# Mutating a minibinder against a Cytophagales DUF5004 domain-containing protein

Target, a DUF5004 domain-containing protein from Cytophagales: MKNLIRRGPLGFLMFFCLVFGSCTEEEIIVRQQPQSNSPIVGEWTVTSITQEEVQTTYEDDVLVYENIITGYAYDLDYNMKFNSDATLEYWGVYSYSTTFSWGTYTNENIEFDQVGKWLHEGDRLAISDPEVVGVYQIDKITETELEIRLEQVKKGSSDGRVSEVHSIHEMKLIKK

Starting binder: MPKSFATSSIGGRPVFFAPNGKLVPISFDDRIELIMAVAKGDIEKAVEIVIKVLRQNYPPEEAEELAREVREEAAQ

A model of the two together, with the target as the first chain:
Amino acid sequence: MKNLIRRGPLGFLMFFCLVFGSCTEEEIIVRQQPQSNSPIVGEWTVTSITQEEVQTTYEDDVLVYENIITGYAYDLDYNMKFNSDATLEYWGVYSYSTTFSWGTYTNENIEFDQVGKWLHEGDRLAISDPEVVGVYQIDKITETELEIRLEQVKKGSSDGRVSEVHSIHEMKLIKK
Amino acid sequence: MPKSFATSSIGGRPVFFAPNGKLVPISFDDRIELIMAVAKGDIEKAVEIVIKVLRQNYPPEEAEELAREVREEAAQ
Repeated sequence: MKNLIRRGPLGFLMFFCLVFGSCTEEEIIVRQQPQSNSPIVGEWTVTSITQEEVQTTYEDDVLVYENIITGYAYDLDYNMKFNSDATLEYWGVYSYSTTFSWGTYTNENIEFDQVGKWLHEGDRLAISDPEVVGVYQIDKITETELEIRLEQVKKGSSDGRVSEVHSIHEMKLIKK
Repeated sequence: MPKSFATSSIGGRPVFFAPNGKLVPISFDDRIELIMAVAKGDIEKAVEIVIKVLRQNYPPEEAEELAREVREEAAQ
């Protein structure tokens, strides 16, 4: 029990501060929920990362631009550690190939070392780090296998034009 | 198509492909504006957006060198 040792005389002052609204910002931190019962707890190696994306622009409801993008990671040394306290550590190196309608580009030896948070609830896995939040659909989960999929749709409009990005990202993981 | 007008998301993070071979973060709004500029063939606007993002991500001297490369690439 971590406590709320604030039940003594100082507890009145802390309760007062919480009531007047500082709770909103600190509620996010305090409400982070342990994940000790999730089968996702543990260390995993990522064996597959793929994407499909469609970029479209409509002008007055007529499609005037379309770009279909595919991508995949290779030479993966990609590690994810899902801790029971709902923290996530992920690190490693991978290379990535992205194919646009007009050509293919590669980025080799992308190094990363990051920390984030995670929440497993039902068939969903929320992952956040300081820059990005995504809610993945869990397509497969066993004691040793995890397959997750993030679908994102983003739109913007200006001057009678609407551009849309529809992305699907998939990851496959095997427990170490 | 200039490499610097290519934008995608990798690992769920929106990026574009800088002339120095690195992936550069780009905001959702800037990415949509870039896609829209490319869609209507507005090369000057596409260059403007890419240079703006480069200036946000690199020290001034390096950003201007990269900006020159973007302009040269777009002029071909």

All structures and binding effects here were computed, not measured, so treat them as plausible guesses.

## Design 1: R13Q+K40G

Binder R13, on strand 2, formed salt bridges with target D129 and E131, hydrogen-bonded to Q114 and touched V132. Binder K40, on helix 1, lay against the like-charged target R161.

The pair was flagged for a large possible affinity loss. No reliable binding pose emerged, so there were no new contacts to read. Glutamine cannot form salt bridges, though glycine may also have weakened the helix. The starting binder remained the incumbent.

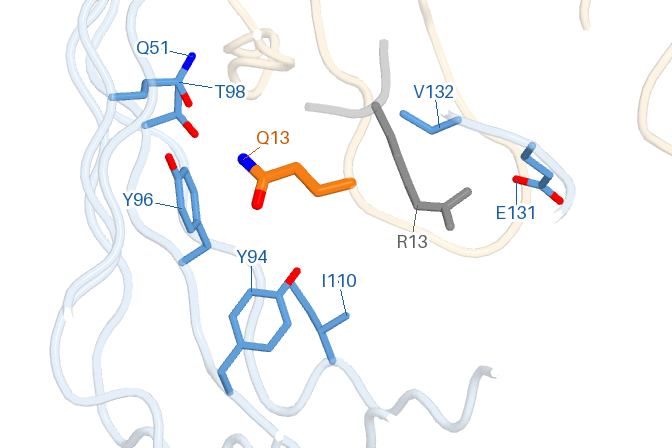
R13Q laid onto the earlier pose near target Y94, Y96, E131 and V132, with the old side chain gray, the new one orange and target residues blue. Dashes in these pictures mark polar contacts in a single prediction; the text goes by what most predictions agree on, which may be fewer bonds.

## Design 2: A6L+A39V

Binder A6 sat in a loop against target F100 and Y105, and A39, on helix 1, against target T57 and Y65.

Introducing these mutations lowered predicted affinity, and neither was kept. L6 additionally reached target W102, V39 retained alanine's partners, and binder K40 gained a salt bridge with target D159. However, binder I35 and V38 both lost target Y65. The branched valine may have held the helix away from that ring.

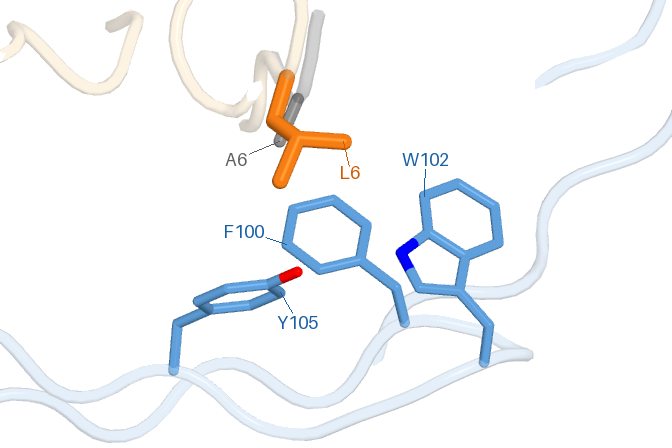
A6L beside target F100, W102 and Y105.

## Design 3: G12A+F17I

Binder G12, in a loop, only grazed target V132, Q152 and H169. F17, on strand 2, rested on target T98, F100 and Y105.

Computationally, this design bound less favorably than the incumbent and was dropped. A12 still made only glancing contact, while I17 kept both aromatic partners but lost T98. Isoleucine probably covered this patch less well than a flat ring, although the loop may also have needed glycine's flexibility.

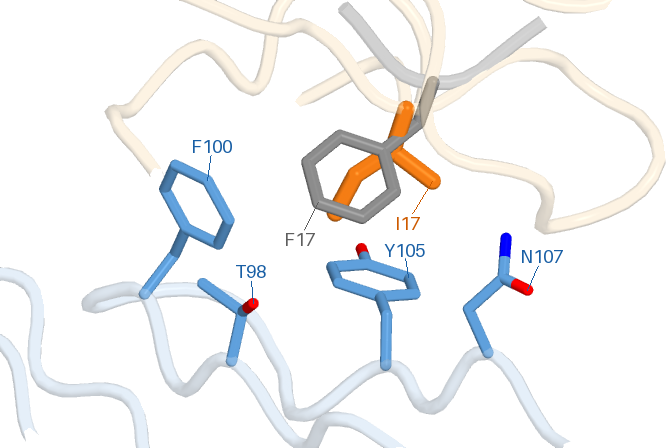
F17I with target T98, F100, Y105 and N107.

## Design 4: T7F+S8F

Binder T7, in the loop before strand 1, made a backbone hydrogen bond to target Q55. S8, on that strand, hydrogen-bonded to target Q51.

The flag here was a large possible loss of affinity, and the incumbent stayed. The complex could not be placed with confidence. Two adjacent phenylalanines may have been too bulky for a stretch held by short polar contacts, and F8 had no hydroxyl to offer Q51.

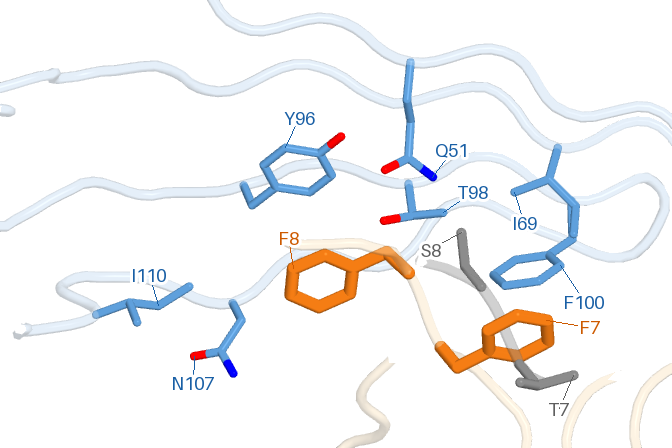
T7F+S8F with target Q51, I69, Y96, T98 and F100.

## Design 5: S8I+I32L

Binder S8 had its hydrogen bond to target Q51, while I32, on helix 1, nestled against target K155, G156, S163 and V165.

These mutations decreased modelled affinity and were discarded. I8 traded the hydrogen bond for packing against target Q51, I69 and T98, and L32 held on to S163 alone. Binder S9 gained a backbone bond to target E53, apparently too little to offset the lost polar contact or the thinner helix packing.

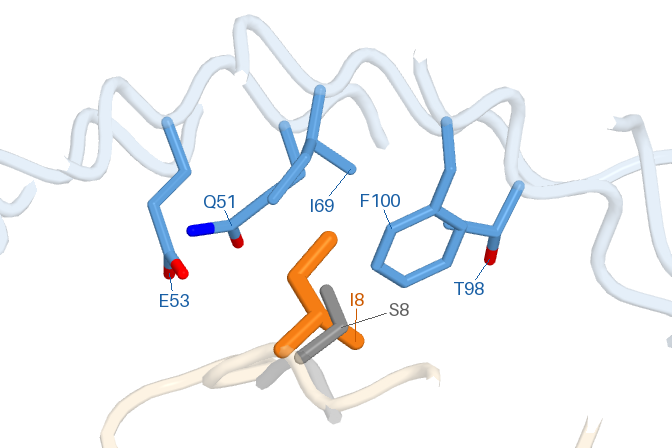
S8I among target Q51, E53, I69, T98 and F100.

## Design 6: I32F+M36D

Binder I32 touched target K155, G156, S163 and V165. One helical turn along, M36 lay across target S157, S158, R161 and S163.

In the prediction, this binder compared favorably with the incumbent and replaced it. F32 kept isoleucine's partners and added target K154, D36 formed a salt bridge with target R161, and binder S9 gained a backbone bond to target E53. An acid plausibly suited the exposed arginine better than methionine did, but the gain could not be assigned to either mutation alone.

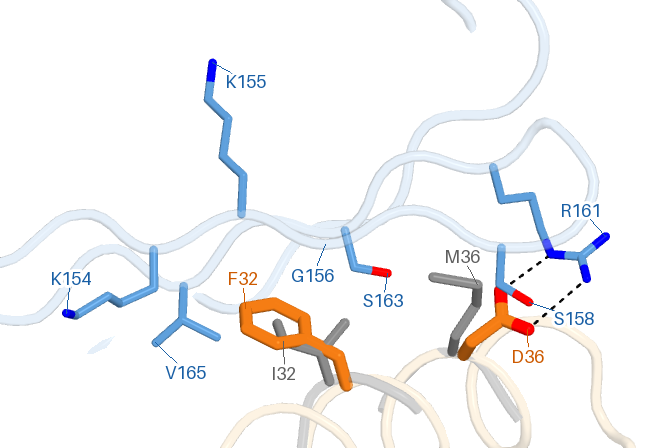
I32F+M36D with target K154, K155, G156, R161, S163 and V165.

## Design 7: S9F+R13E

Binder S9, on strand 1, made backbone hydrogen bonds to target Q51 and E53. Binder R13 paired with target D129 and E131 and touched V132.

This combination raised a flag for a large possible affinity loss and was not kept. The pose shifted. F9 retained the Q51 bond and touched target S167, but E13 left the acidic patch for target L10, and binder T7 lost its bond to target Q55. Repulsion between glutamate and arginine's former partners was a likely contributor.

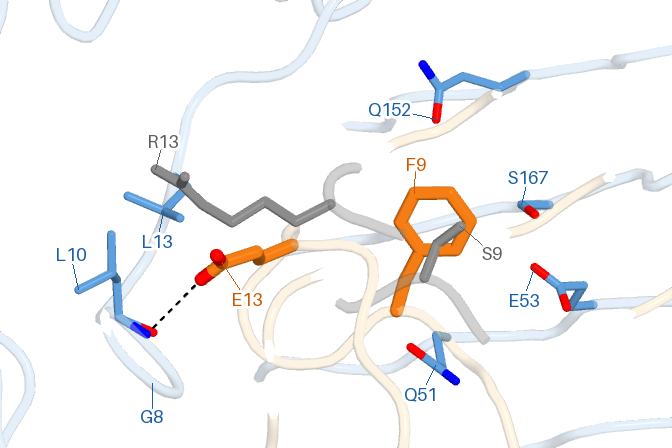
S9F+R13E with target L10, Q51, E53 and S167.

## Design 8: F5I+T7Y

In the binder's N-terminal loop, F5 only brushed target W102, and T7 bonded through its backbone to target Q55.

Introducing the pair sharply decreased predicted affinity, so the incumbent stood. In a shifted pose, I5 leaned on target F100 and W102, while Y7 merely skimmed Q51, Y96 and T98. Binder S9 lost its backbone bonds to target Q51 and E53. As in design 4, a ring at position 7 may have disrupted the fit of the neighboring strand.

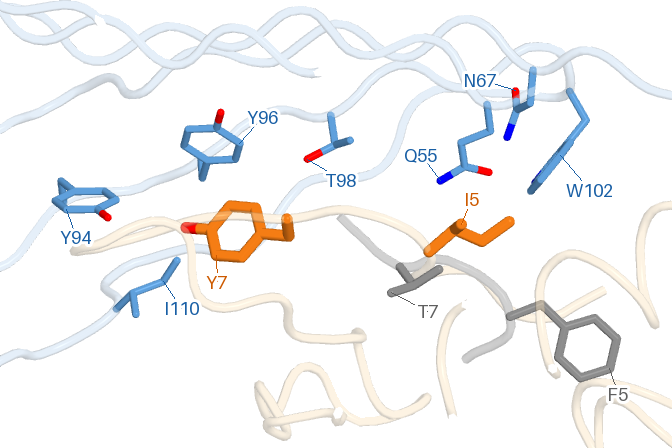
F5I+T7Y, with the old binder laid onto the new pose, near target Q55, Y96, T98 and W102.

## Design 9: F17S+L23N

Binder F17 covered target T98, F100, Y105 and N107, and L23, on strand 3, also rested on N107.

Computationally, the variant bound far less favorably than the incumbent and was set aside. S17 hydrogen-bonded to N107, but N23 hardly reached N107 or I110. The binder also lost contacts from S8 to target Q51, I10 to target Y96 and G21 to target N107. A new hydrogen bond was probably poor compensation for uncovering an aromatic surface.

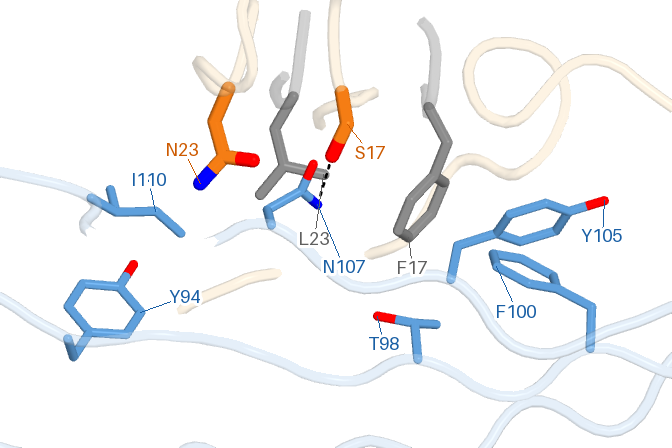
F17S+L23N with target T98, F100, Y105, N107 and I110.

## Design 10: I35T+A39L

On binder helix 1, I35 touched target Q55 and Y65, and A39 touched target T57 and Y65.

A possible affinity loss was flagged, and neither mutation went forward. T35 kept its partners and added a hydrogen bond to Q55, but binder T7 lost its own bond to that residue. L39 no longer touched T57, and binder V38 came off Y65. That echoed design 2, again suggesting little room at position 39.

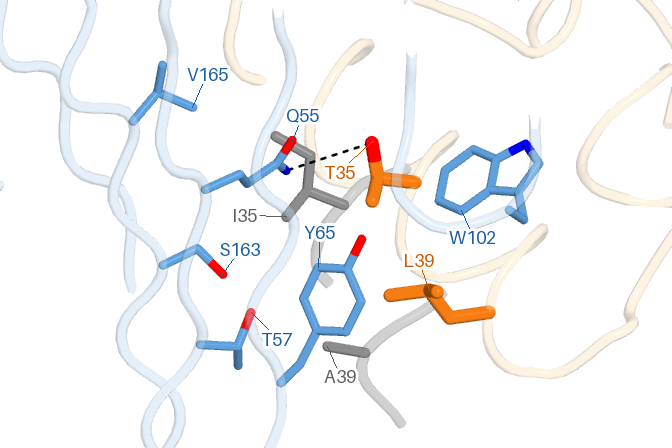
I35T+A39L with target Q55, T57 and Y65.

## Design 11: T7R+F28Y

Binder T7 had its backbone bond to target Q55, and F28, on helix 1, lay against target K154.

These mutations reduced computed affinity, leaving the incumbent in place. R7 hydrogen-bonded to target Q55 and Y65, and Y28 stayed on K154. Elsewhere, binder R13 lost its salt bridge with target D129, and binder D36 ended up near the like-charged target D159. Those less favorable electrostatics may have outweighed arginine's new bonds.

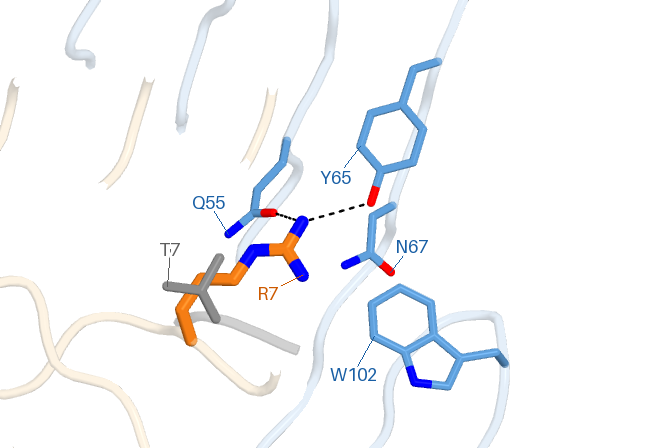
T7R with target Q55, Y65, N67 and W102.

## Design 12: F16G+V70A

Neither binder F16, on strand 2, nor V70, on helix 3, had any lasting contact with the target.

The modelled binder bound more favorably than the incumbent and took over, carrying both mutations forward. The new residues did not engage the target either, though binder A6 reached target W102 and binder L23 gained a backbone bond to target N107. The smaller side chains may have let the binder settle differently, but the contacts gave no direct explanation.

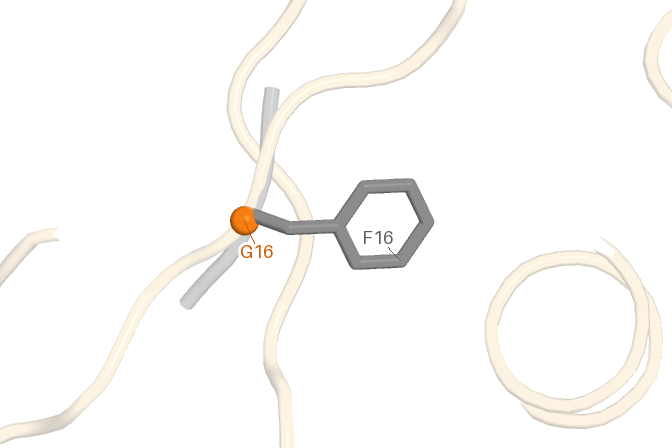
F16G, with no target residue close enough to be drawn.

## Design 13: S9P+L23K

Binder S9 hydrogen-bonded to target Q51 and E53, including a backbone bond to Q51. Binder L23 lay against target N107 and bonded to it through the backbone.

The flag was a large possible drop in affinity, and the incumbent was retained. No dependable pose was found. Proline lacks both a backbone NH and serine's hydroxyl, and it distorts strands, making it a natural suspect. The lysine could have contributed too.

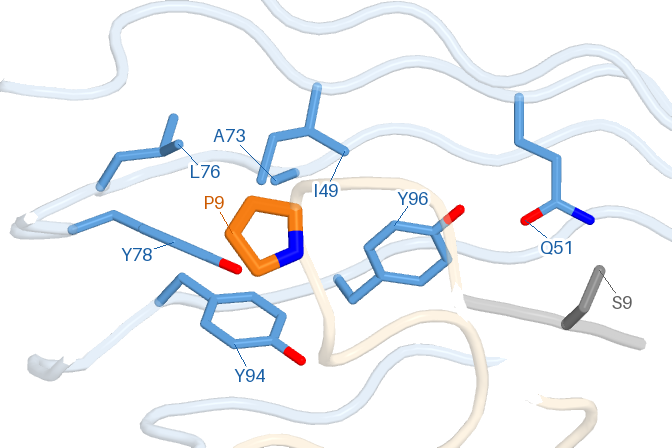
S9P laid onto the earlier pose near target I49, Q51, Y94 and Y96.

## Design 14: P25R+F32I

Binder P25, on strand 3, had no steady partner on the target. F32, which this design returned to the original isoleucine, spread over target K154, K155, G156, S163, E164 and V165.

Introducing the pair increased predicted affinity, and this became the incumbent. R25 formed a salt bridge with target E131, while I32 touched only K155, G156 and S163. Binder I10 gained target Y94, R13 gained Y90 and L23 gained I110, although design 12's added contacts disappeared and binder F17 lost target T98.

Another arginine at the acidic patch was the likeliest benefit, but it was never tested alone. The reversion also suggested that phenylalanine was dispensable at position 32.

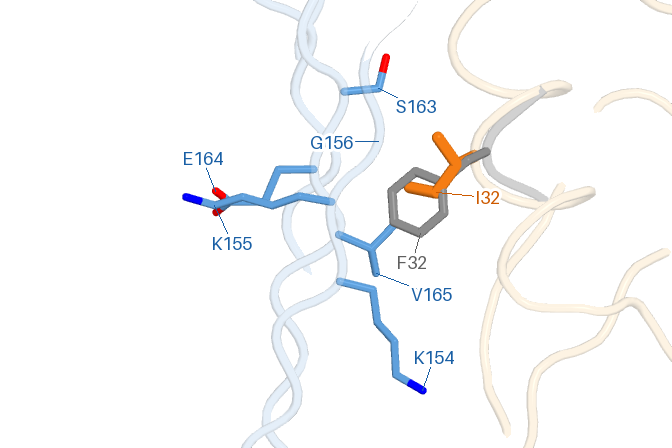
F32I with target K154, K155, G156, S163, E164 and V165.

## Design 15: I35N+A39I

Binder I35 sat against target Q55 and Y65, with A39 alongside on target T57 and Y65.

Computationally, this binder fell short of the incumbent and was dropped. N35 made only faint contact, while I39 kept alanine's partners. As in design 10, binder T7 lost target Q55 and binder V38 lost target Y65. A polar residue at 35 combined with a larger one at 39 probably seated the helix less well.

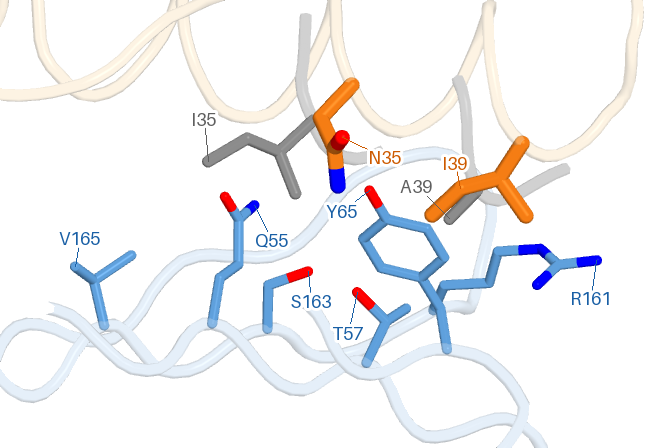
I35N+A39I with target Q55, T57 and Y65.

## Design 16: I10N+R31Y

Binder I10, on strand 1, rested on target Y94 and Y96. R31, on helix 1, formed a salt bridge with target E53 and touched V165.

The pair was flagged for a large possible affinity loss and was not adopted. The binder took a different pose, with N10 just grazing target E25. Y31 hydrogen-bonded to target E53, Q55 and the F16 backbone, and touched L18 and V165. Removing a hydrophobic anchor and a charge pair together likely undermined the original arrangement.

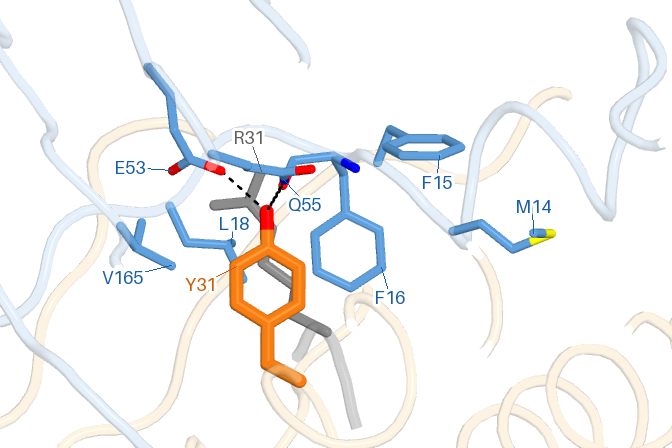
R31Y with target F16, L18, E53, Q55 and V165.

## Design 17: I10R+R13H

Binder I10 lay on target Y94 and Y96. Binder R13 paired with target D129 and E131, hydrogen-bonded to Y90 and touched V132.

These mutations greatly decreased predicted affinity, and the incumbent held. The pose changed, leaving R10 scarcely in contact with target S22 and H13 only brushing target G21 and V132. Histidine, shorter and mostly neutral, was probably a poor substitute at the acidic patch, and position 10 had again lost its hydrophobic side chain.

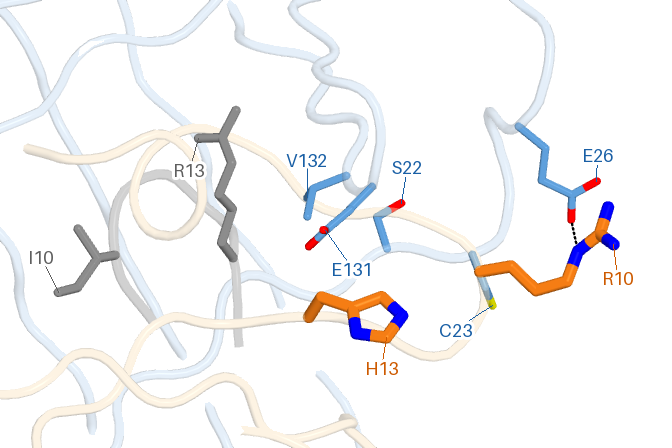
I10R+R13H, with the old binder laid onto the new pose, near target S22, C23, E131 and V132.

## What the target wants from a binder

The best binder was design 14, which differed from the start by F16G+P25R+M36D+V70A. It had a confidently modelled interface and was predicted to bind far better than the starting binder.

Final sequence: MPKSFATSSIGGRPVGFAPNGKLVRISFDDRIELIDAVAKGDIEKAVEIVIKVLRQNYPPEEAEELAREAREEAAQ

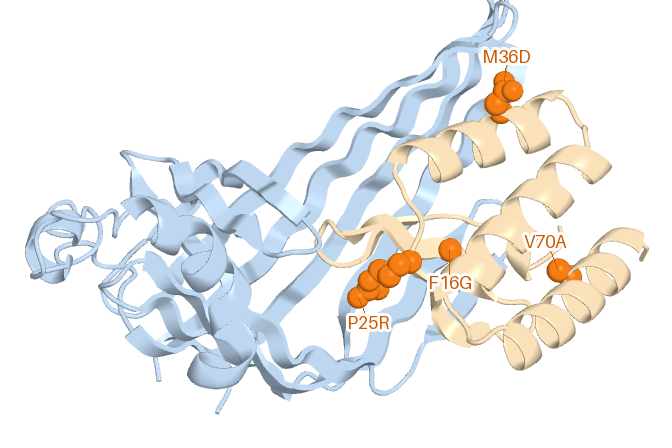
The whole final complex, with the target pale blue, the binder pale orange and side chains that differ from the start shown as orange spheres.

Every mutation was tested in a pair, so preferences at single positions remain inferences. The predictions favored complementary charges: binder R13 and R25 at the target's D129/E131 patch, R31 against target E53, and D36 against target R161. Every design that replaced R13 fared far worse.

They also favored small polar residues at binder positions 7 to 9, hydrogen-bonding to target Q51, E53 and Q55. Hydrophobic side chains suited the neighboring surfaces, with binder I10 on target Y94 and Y96, F17 on F100 and Y105, and L23 on N107 and I110. Along helix 1, binder I35 and a small A39 fitted around target Y65, while position 32 accepted isoleucine or phenylalanine near target G156 and S163. Binder G16 and A70 were favored together without a clear reason.

The predictions argued against bulky residues at 7 to 9, proline at 9, polar replacements at 10, 17, 23 or 35, and anything larger than alanine at 39. New contacts at a mutated position often came with losses elsewhere, so the whole interface was worth checking each time.